The starting design was a nanobody (VHH) modelled against a DNA-binding helix-turn-helix protein from Pachyviridae. It sat over a short target loop and the neighbouring helices, using framework residues as well as all three CDRs. All structures and binding effects described here were computed, and none was measured. Numbering is sequential along each chain rather than by an antibody scheme.

Target: MAQTYIDHTETEQEIIMQFADYVSERMQNLGITQGFISRETGISQGDISKIIRGLKRPSIVTASRILKAINSEINFNAKR

Starting design: EVQLVESGGGLVQAGGSLRLSCVASGITISSNLMAWYRQPPGNERDWVATIYDDYTNYADSVKGRFTVSRDNAKNTLYLQMNSLEPEDTATYYCWDLKNNIWGQGTLVTVSS

The predicted pose of the binder on its target:
């Protein structure tokens, strides 16, 4: 069996996929491509592709740069 | 003052055509991602079309009927709307991603 996947905890992978799904939905709603995000952020298109597919964990700074390119931001909410 | 101003809306019969314009002032839009959205009466604002550089993209519901373009010399974004249907009735807005600025909208009404 080939081991070619990124080894993440279950909780980490859920968060990574939530971000990836959000970015993908925003791209669809804005009609933009990975190439646009790569150009606006300076992040390689290969890295953008891996992040959006849930194959690479972005740092919080990297995530913030991607979100800014798609007119979004990170918000922190205390539990009620 | 920075503004986007839409015009060209009106009443048109089904099957007809309209061209919407969005004139920018106070900013230059030539290199920006620009988009058209529409808000049907009583509904949410929906994405219609996007243009940046040589790239254009369209919502499935308007592909083949609508064309987004721009004239950089006039700092103007266009939406050519052909084969209009009653479902295209909406207020149409242009949007500049970089500056996060919306126009005030232009109403398009398509009668059957």

The binder's framework Y37 hydrogen-bonded to the backbone of target N29, and framework W47 lay against N29, L30 and G31. In CDR1, L33 touched target I32 and F36. In CDR2, T50 bonded to the target's L30 backbone and touched G31, Y52 rested on I32 and F36 while bonding to T33, D53 formed a salt bridge with R39, and Y55 leaned on T33. From CDR3, W95, L97 and N100 surrounded target N71, with W95 also reaching L30 and L97 reaching F36.

The first candidate, N99H, changed a CDR3 residue that had no persistent contact with the target. Introduced into the binder, it left the predicted affinity about the same. Histidine found no steady partner either, which probably explains the indifference. Elsewhere, binder N57 gained a hydrogen bond to the target's G31 backbone, while Y52 lost its hold on I32 and the T33 backbone. The starting design remained the parent sequence.

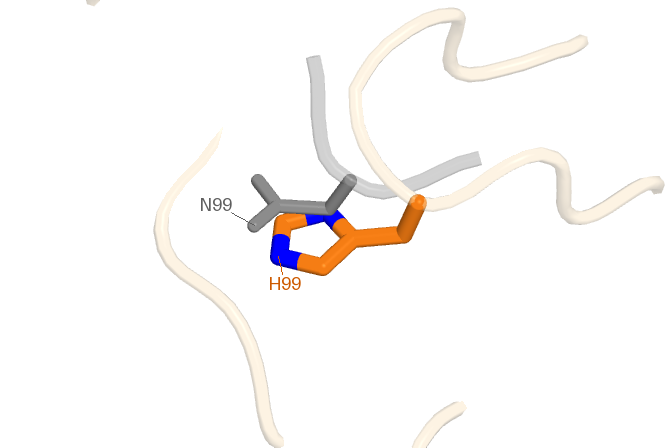
N99H, with no target residue near enough to draw; in the close-ups the old side chain is gray, the new one orange and target residues blue. The close-ups each come from a single predicted structure, whose polar contacts are dashed; only those that persist from model to model count as bonds in the text.

L33M+L97V altered the two binder leucines that touched target F36, one also meeting I32 and the other N71. After these substitutions the predicted affinity was higher, and the pair was carried forward. The pose shifted: M33 lay against target L30, I32 and N71, and V97 against L30 and N71, with a backbone hydrogen bond to N71. Binder Y55 moved onto F36 and, like N57, bonded to the G31 backbone, although T50 and Y52 gave up some contacts. The new seating may have mattered more than either side chain.

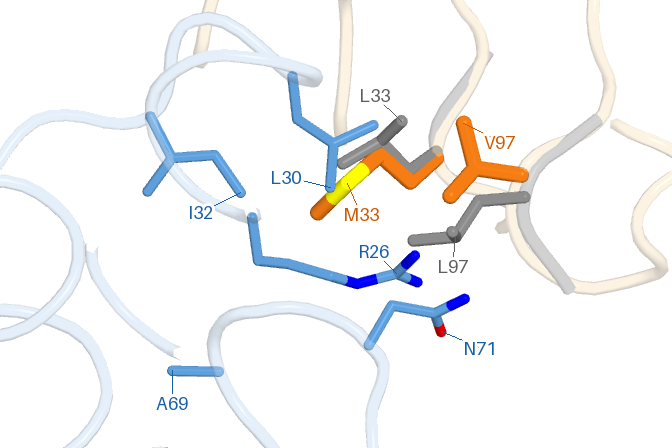
L33M+L97V with target R26, L30, I32, A69 and N71, the old binder laid onto the new pose.

Y55Q replaced the CDR2 tyrosine that now lay on target F36 and bonded to the G31 backbone. With it, predicted affinity fell steeply, and no reliable pose emerged. Glutamine can form hydrogen bonds but has no ring to lay against a phenylalanine, so the aromatic surface was probably what it lacked.

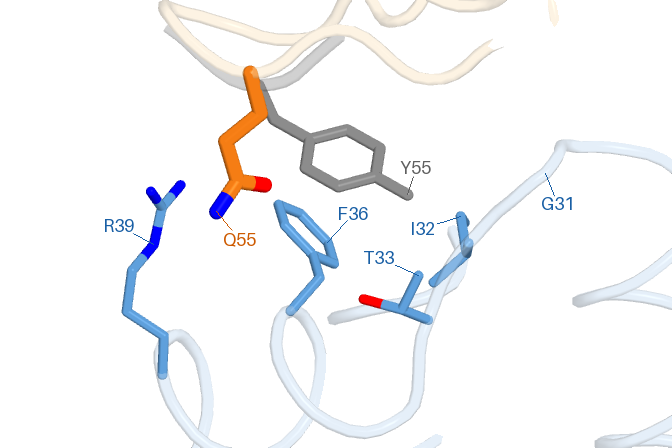
Y55Q laid onto the earlier pose, with target G31, I32, T33, F36 and R39.

Y52W enlarged the other CDR2 ring resting on target F36. Set against the parent sequence, this variant was a stronger predicted binder, and it became the new parent. Tryptophan kept F36 and also reached target A69, suggesting that the broader indole covered more of the hydrophobic surface between the two helices.

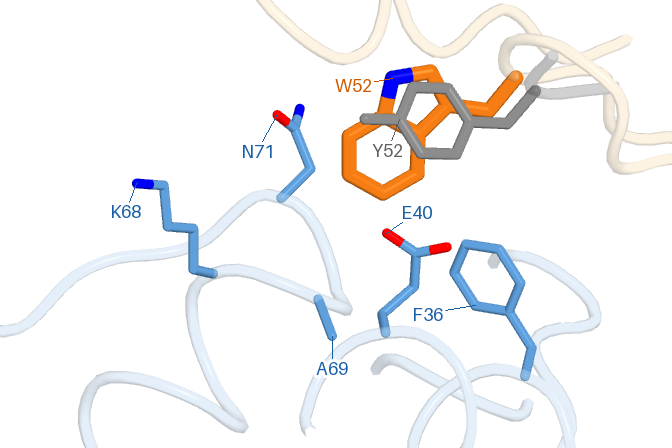
Y52W with target F36, E40, K68, A69 and N71.

In this parent, binder D54 held the salt bridge to target R39, Y55 bonded to the G31 and T33 backbones while covering I32 and F36, and V97 touched L30 and N71. D54Y+Y55S+V97S changed all three. Given these substitutions, predicted binding dropped sharply, and the binder could not be placed with confidence. Losing the ring at 55 was a plausible cause, but a charge and a nonpolar contact went with it.

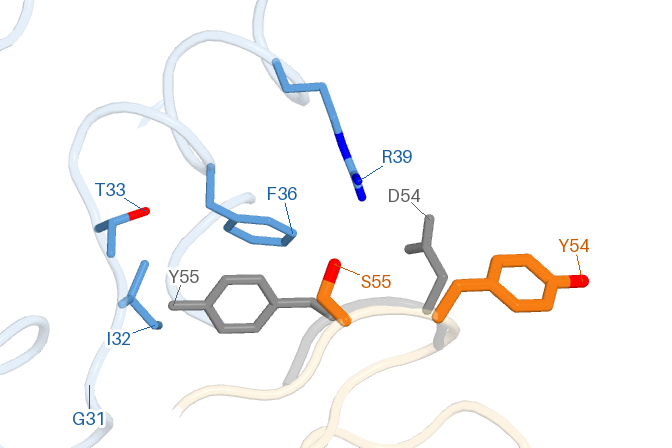
D54Y and Y55S laid onto the earlier pose, with target G31, I32, T33, F36 and R39.

M33L+Y55W restored leucine in CDR1, where methionine touched target L30, I32 and N71, and put a larger ring in place of the tyrosine on I32 and F36. The pair gave an essentially conserved predicted affinity and was not kept. L33 touched only N71, and W55 covered I32 and F36 without the tyrosine's hydrogen bonds. The D54 salt bridge disappeared, while binder W52 spread onto target I32 and I70, perhaps offsetting the losses.

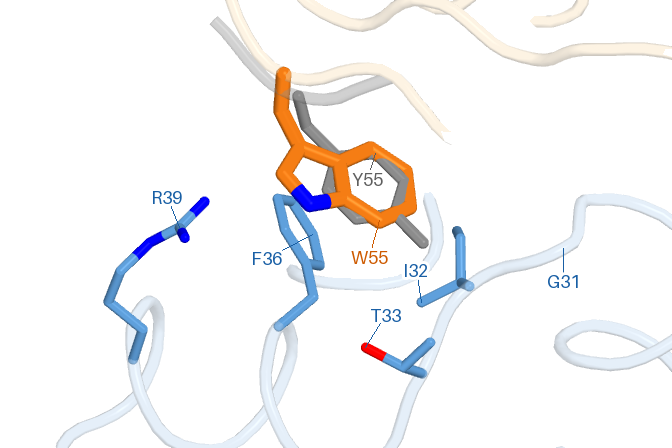
Y55W from M33L+Y55W, with target G31, I32, T33, F36 and R39.

Y55W alone replaced that same tyrosine while leaving M33 in place. Afterwards the predicted affinity was about the same, and the parent stood. Again the indole covered target I32 and F36, and again the backbone hydrogen bonds and the D54 salt bridge were missing. Taken with Y55Q, this suggested that a large ring mattered more at 55 than those particular bonds.

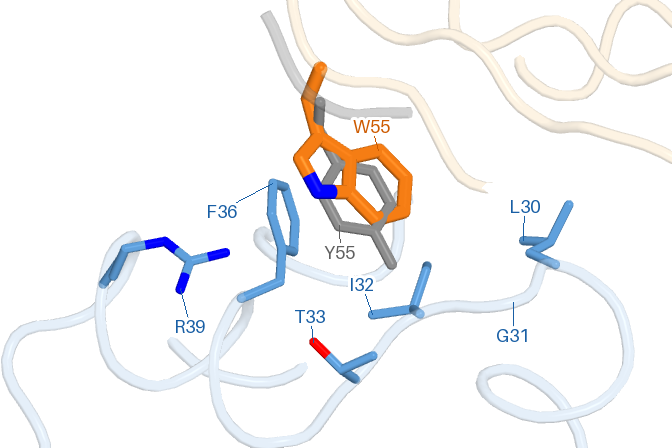
Y55W with target L30, G31, I32, T33, F36 and R39.

V97I+K98Q changed the CDR3 valine on target L30 and N71 and the adjacent lysine, which only grazed N71. With this pair, predicted affinity fell a long way. Yet I97 kept both contacts and made a backbone hydrogen bond to N71, and Q98 grazed N71 as before. Binder W52 did lose target A69, but the contacts hardly explained so large a fall.

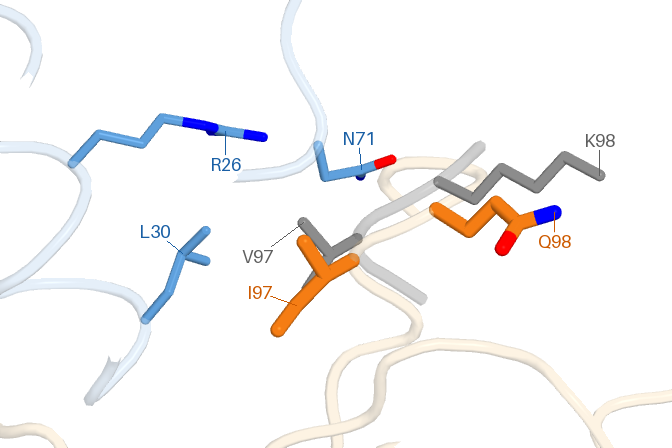
V97I+K98Q with target R26, L30 and N71.

V97G removed the side chain that touched target L30 and N71 altogether. This variant was predicted to bind about as well as the parent sequence and was not adopted. Glycine lost the packing but made a backbone hydrogen bond to N71, so the main chain appeared to be enough here.

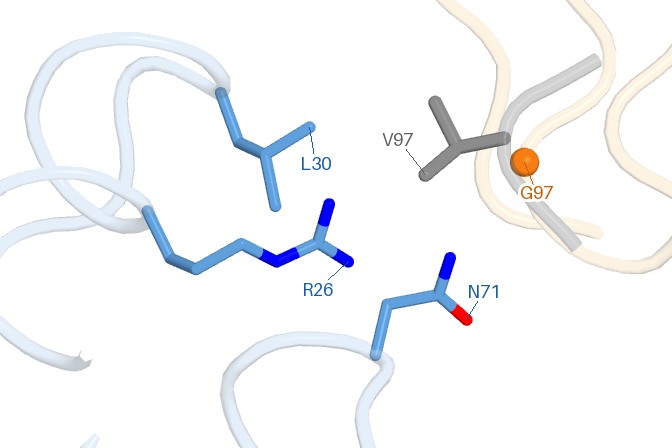
V97G with target R26, L30 and N71.

N57T changed the CDR2 asparagine that bonded to the backbone of target G31. Given this substitution, predicted binding dropped. Threonine kept the bond and added packing on G31, but the D54 salt bridge to target R39 was lost. A branched side chain may have nudged CDR2, though that bridge had also vanished in Y55W at no evident cost.

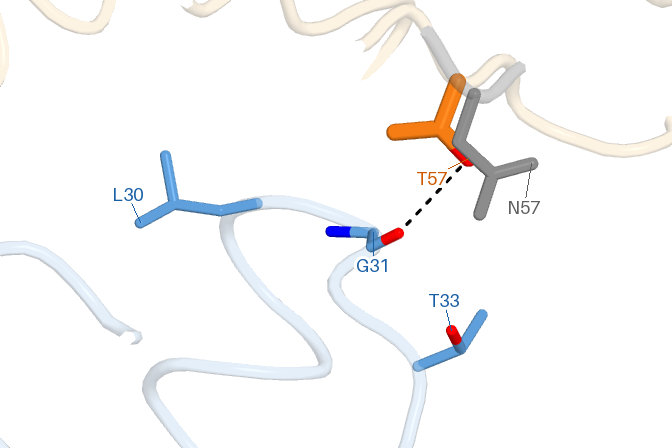
N57T with target L30, G31 and T33.

M33L+W52D shortened the methionine on target L30, I32 and N71 and put an acid in place of the tryptophan on F36 and A69. Introduced together, they severely compromised the predicted affinity and left no dependable pose. Leucine at 33 had been tolerated alongside Y55W, so suspicion fell on aspartate, a small charged group facing a nonpolar patch.

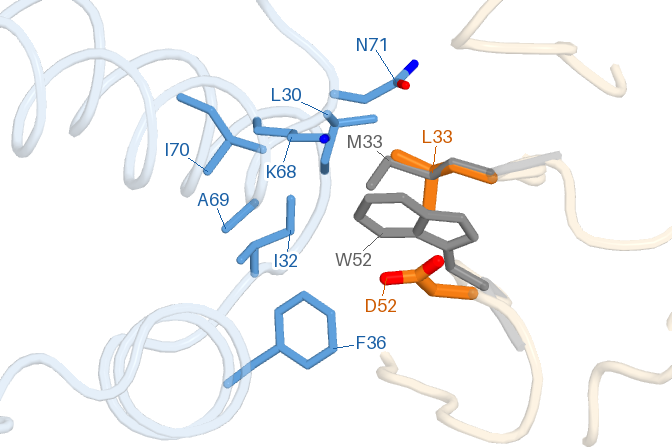
M33L+W52D laid onto the earlier pose, with target L30, I32, F36, K68, A69, I70 and N71.

M33V put a short, branched side chain where methionine spanned target L30, I32 and N71. After it, the predicted affinity was lower. Valine reached only N71, and the D54 salt bridge was lost, although binder T50 picked up L30 and W52 picked up I32. Leucine had shown similar losses in M33L+Y55W without a penalty, so valine's shorter reach or branching was only a tentative explanation.

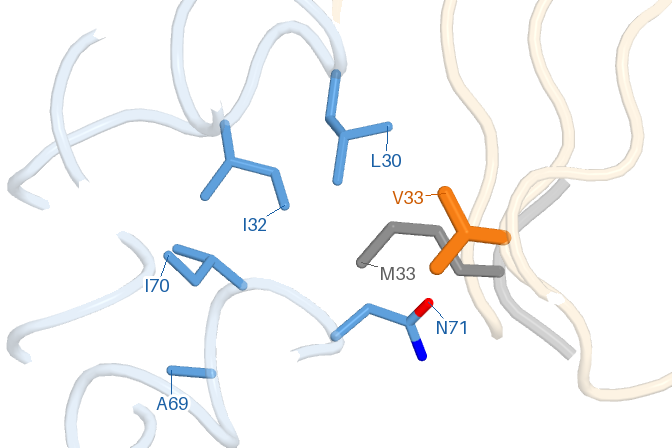
M33V with target L30, I32, A69, I70 and N71.

D54H+Y55S replaced the aspartate paired with target R39 and the tyrosine covering I32 and F36. With both changed, predicted affinity fell heavily, and no convincing pose was found. Serine is far too small to cover what the ring did, a likely cause, though the histidine's share could not be separated.

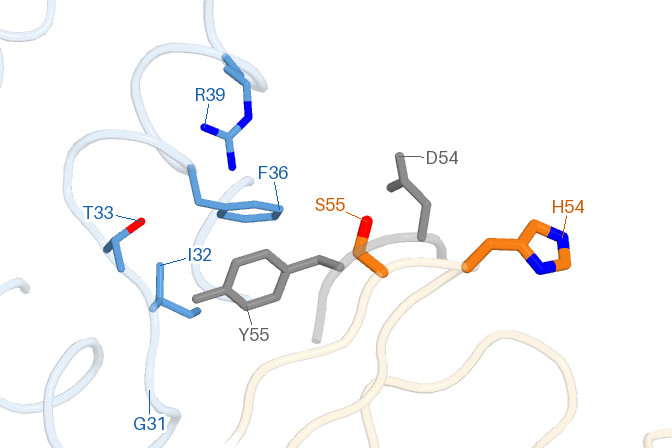
D54H+Y55S with target G31, I32, T33, F36 and R39.

W52S+Y55K+V97I exchanged both CDR2 rings on target F36, along with the valine on L30 and N71. Against the parent sequence, this variant was a much weaker predicted binder, with no trustworthy placement. F36 had probably lost its aromatic cover, and a lysine near target R39 may have added repulsion.

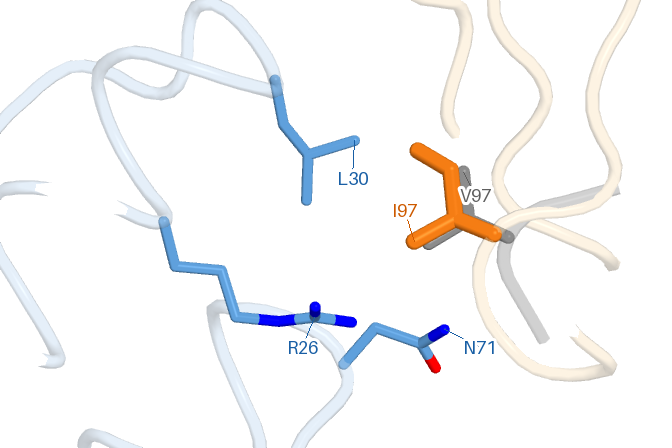
V97I from W52S+Y55K+V97I, laid onto the earlier pose, with target R26, L30 and N71.

M33L+V97G+N100P changed the two binder residues that shared target L30 and N71, plus a CDR3 asparagine that by now had no steady contact. Given all three, predicted binding rose, and this candidate became the parent sequence. L33 touched L30 and N71, the G97 backbone bonded to target R26, the binder's D96 backbone bonded to N71, and W52 added I32. P100 made no lasting contact. Glycine permits unusual backbone angles and proline restricts them, so together they may have reshaped CDR3 for these bonds. V97G alone had been neutral, and no single substitution could be credited.

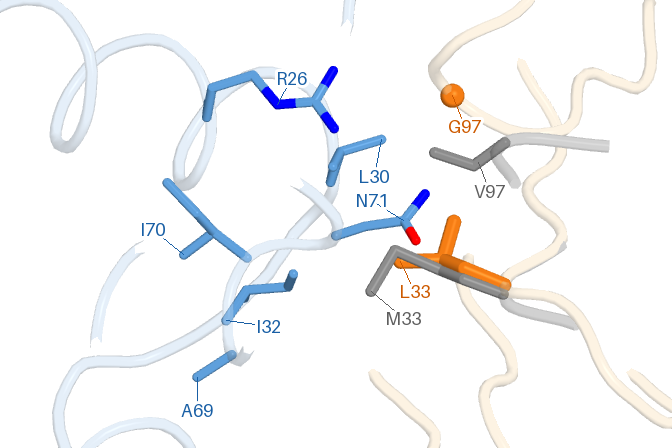
M33L and V97G with target R26, L30, I32, A69, I70 and N71.

T50M replaced the CDR2 threonine that hydrogen-bonded to the backbone of target L30. Introduced into the new parent, it badly compromised the predicted affinity. Methionine touched G31 but had no hydroxyl for the bond. Binder Y55 also lost its G31 bond and I32 contact, and D54 its salt bridge, as if the longer side chain had pushed CDR2 off the target loop.

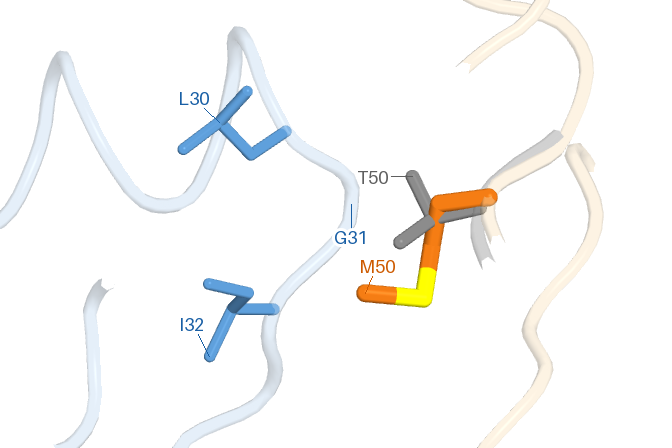
T50M with target L30, G31 and I32.

L33S+G97T changed the leucine on target L30 and N71 and the glycine whose backbone bonded to R26. After these substitutions the predicted affinity was far lower, and the pose was uncertain. Serine would strip nonpolar surface from position 33, and threonine might prevent the turn that glycine allowed; either could have been responsible.

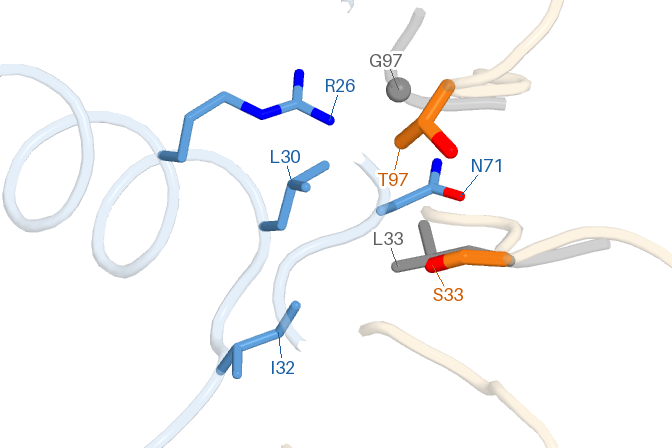
L33S+G97T laid onto the earlier pose, with target R26, L30, I32 and N71.

Y55L+N57A altered two binder residues bonded to the target's G31 backbone, including the ring over I32 and F36. With them, predicted affinity fell drastically, and no credible pose remained. Neither new side chain can hydrogen-bond, and leucine, though hydrophobic, may be a poor stand-in for a flat ring.

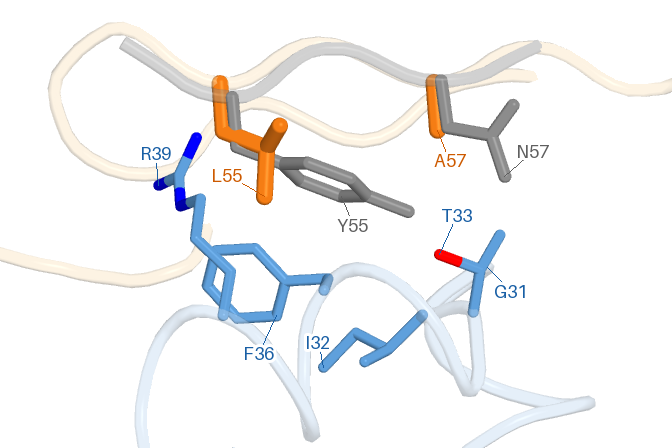
Y55L+N57A laid onto the earlier pose, with target G31, I32, T33, F36 and R39.

D54F+Y55R replaced the acid facing target R39 and the tyrosine on I32 and F36. This variant was predicted to bind far more weakly than the parent sequence and had no well-defined pose. It put a positive charge near R39 while removing the negative one, and a ring at 54 apparently could not make up for the one lost at 55.

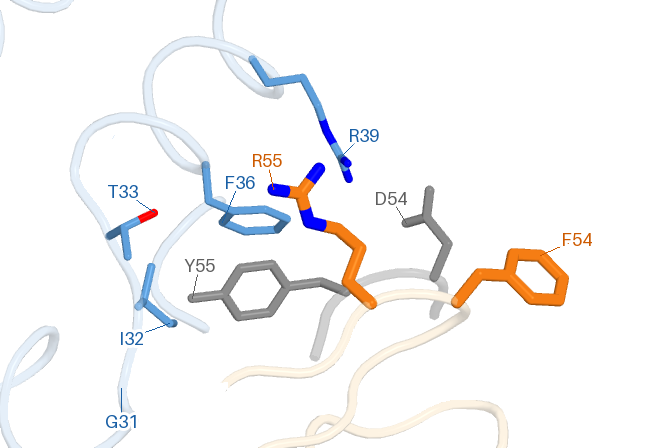
D54F+Y55R laid onto the earlier pose, with target G31, I32, T33, F36 and R39.

The best design overall came from L33M+L97V, then Y52W, then M33L+V97G+N100P. Since position 33 returned to leucine, it differed from the start by Y52W+L97G+N100P. Its predicted binding was far better than the start's, with an interface modelled at moderate confidence.

Final design: EVQLVESGGGLVQAGGSLRLSCVASGITISSNLMAWYRQPPGNERDWVATIWDDYTNYADSVKGRFTVSRDNAKNTLYLQMNSLEPEDTATYYCWDGKNPIWGQGTLVTVSS

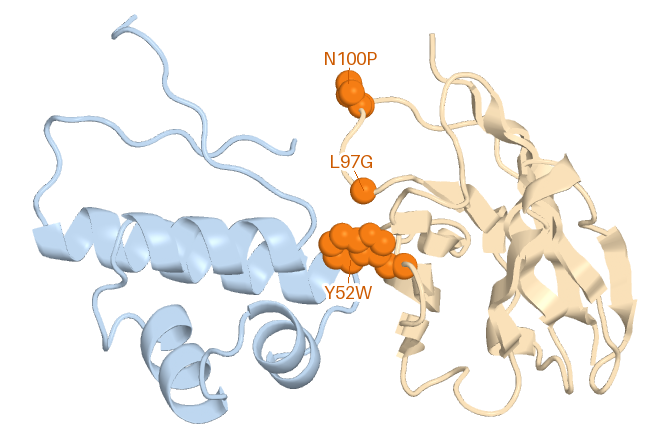
The whole final complex, with the target pale blue, the binder pale orange and the side chains that differ from the start as orange spheres.

Above all, the predictions favored two large aromatic side chains from CDR2 over target I32 and F36: tryptophan at binder position 52, which also reached A69, and tyrosine or tryptophan at 55. Around them, they favored hydrogen bonds to the exposed backbone of target N29, L30 and G31, supplied by the binder's Y37, a small hydroxyl-bearing T50 and N57, with W47 lying across the same stretch. Position 33 did best with leucine or methionine near target L30 and N71. CDR3 needed no side chain at 97, and the best combination paired glycine there with proline at 100, meeting target R26 and N71 through the binder's backbone. Aspartate at 54 suited target R39, though its salt bridge seemed dispensable.

The predictions argued against giving up either ring, since every candidate that did so lost its pose. They also disfavored methionine at 50, valine at 33 and threonine at 57. Serine at 33 and isoleucine, serine or threonine at 97 appeared only in poorly performing combinations, so the case against them was weaker.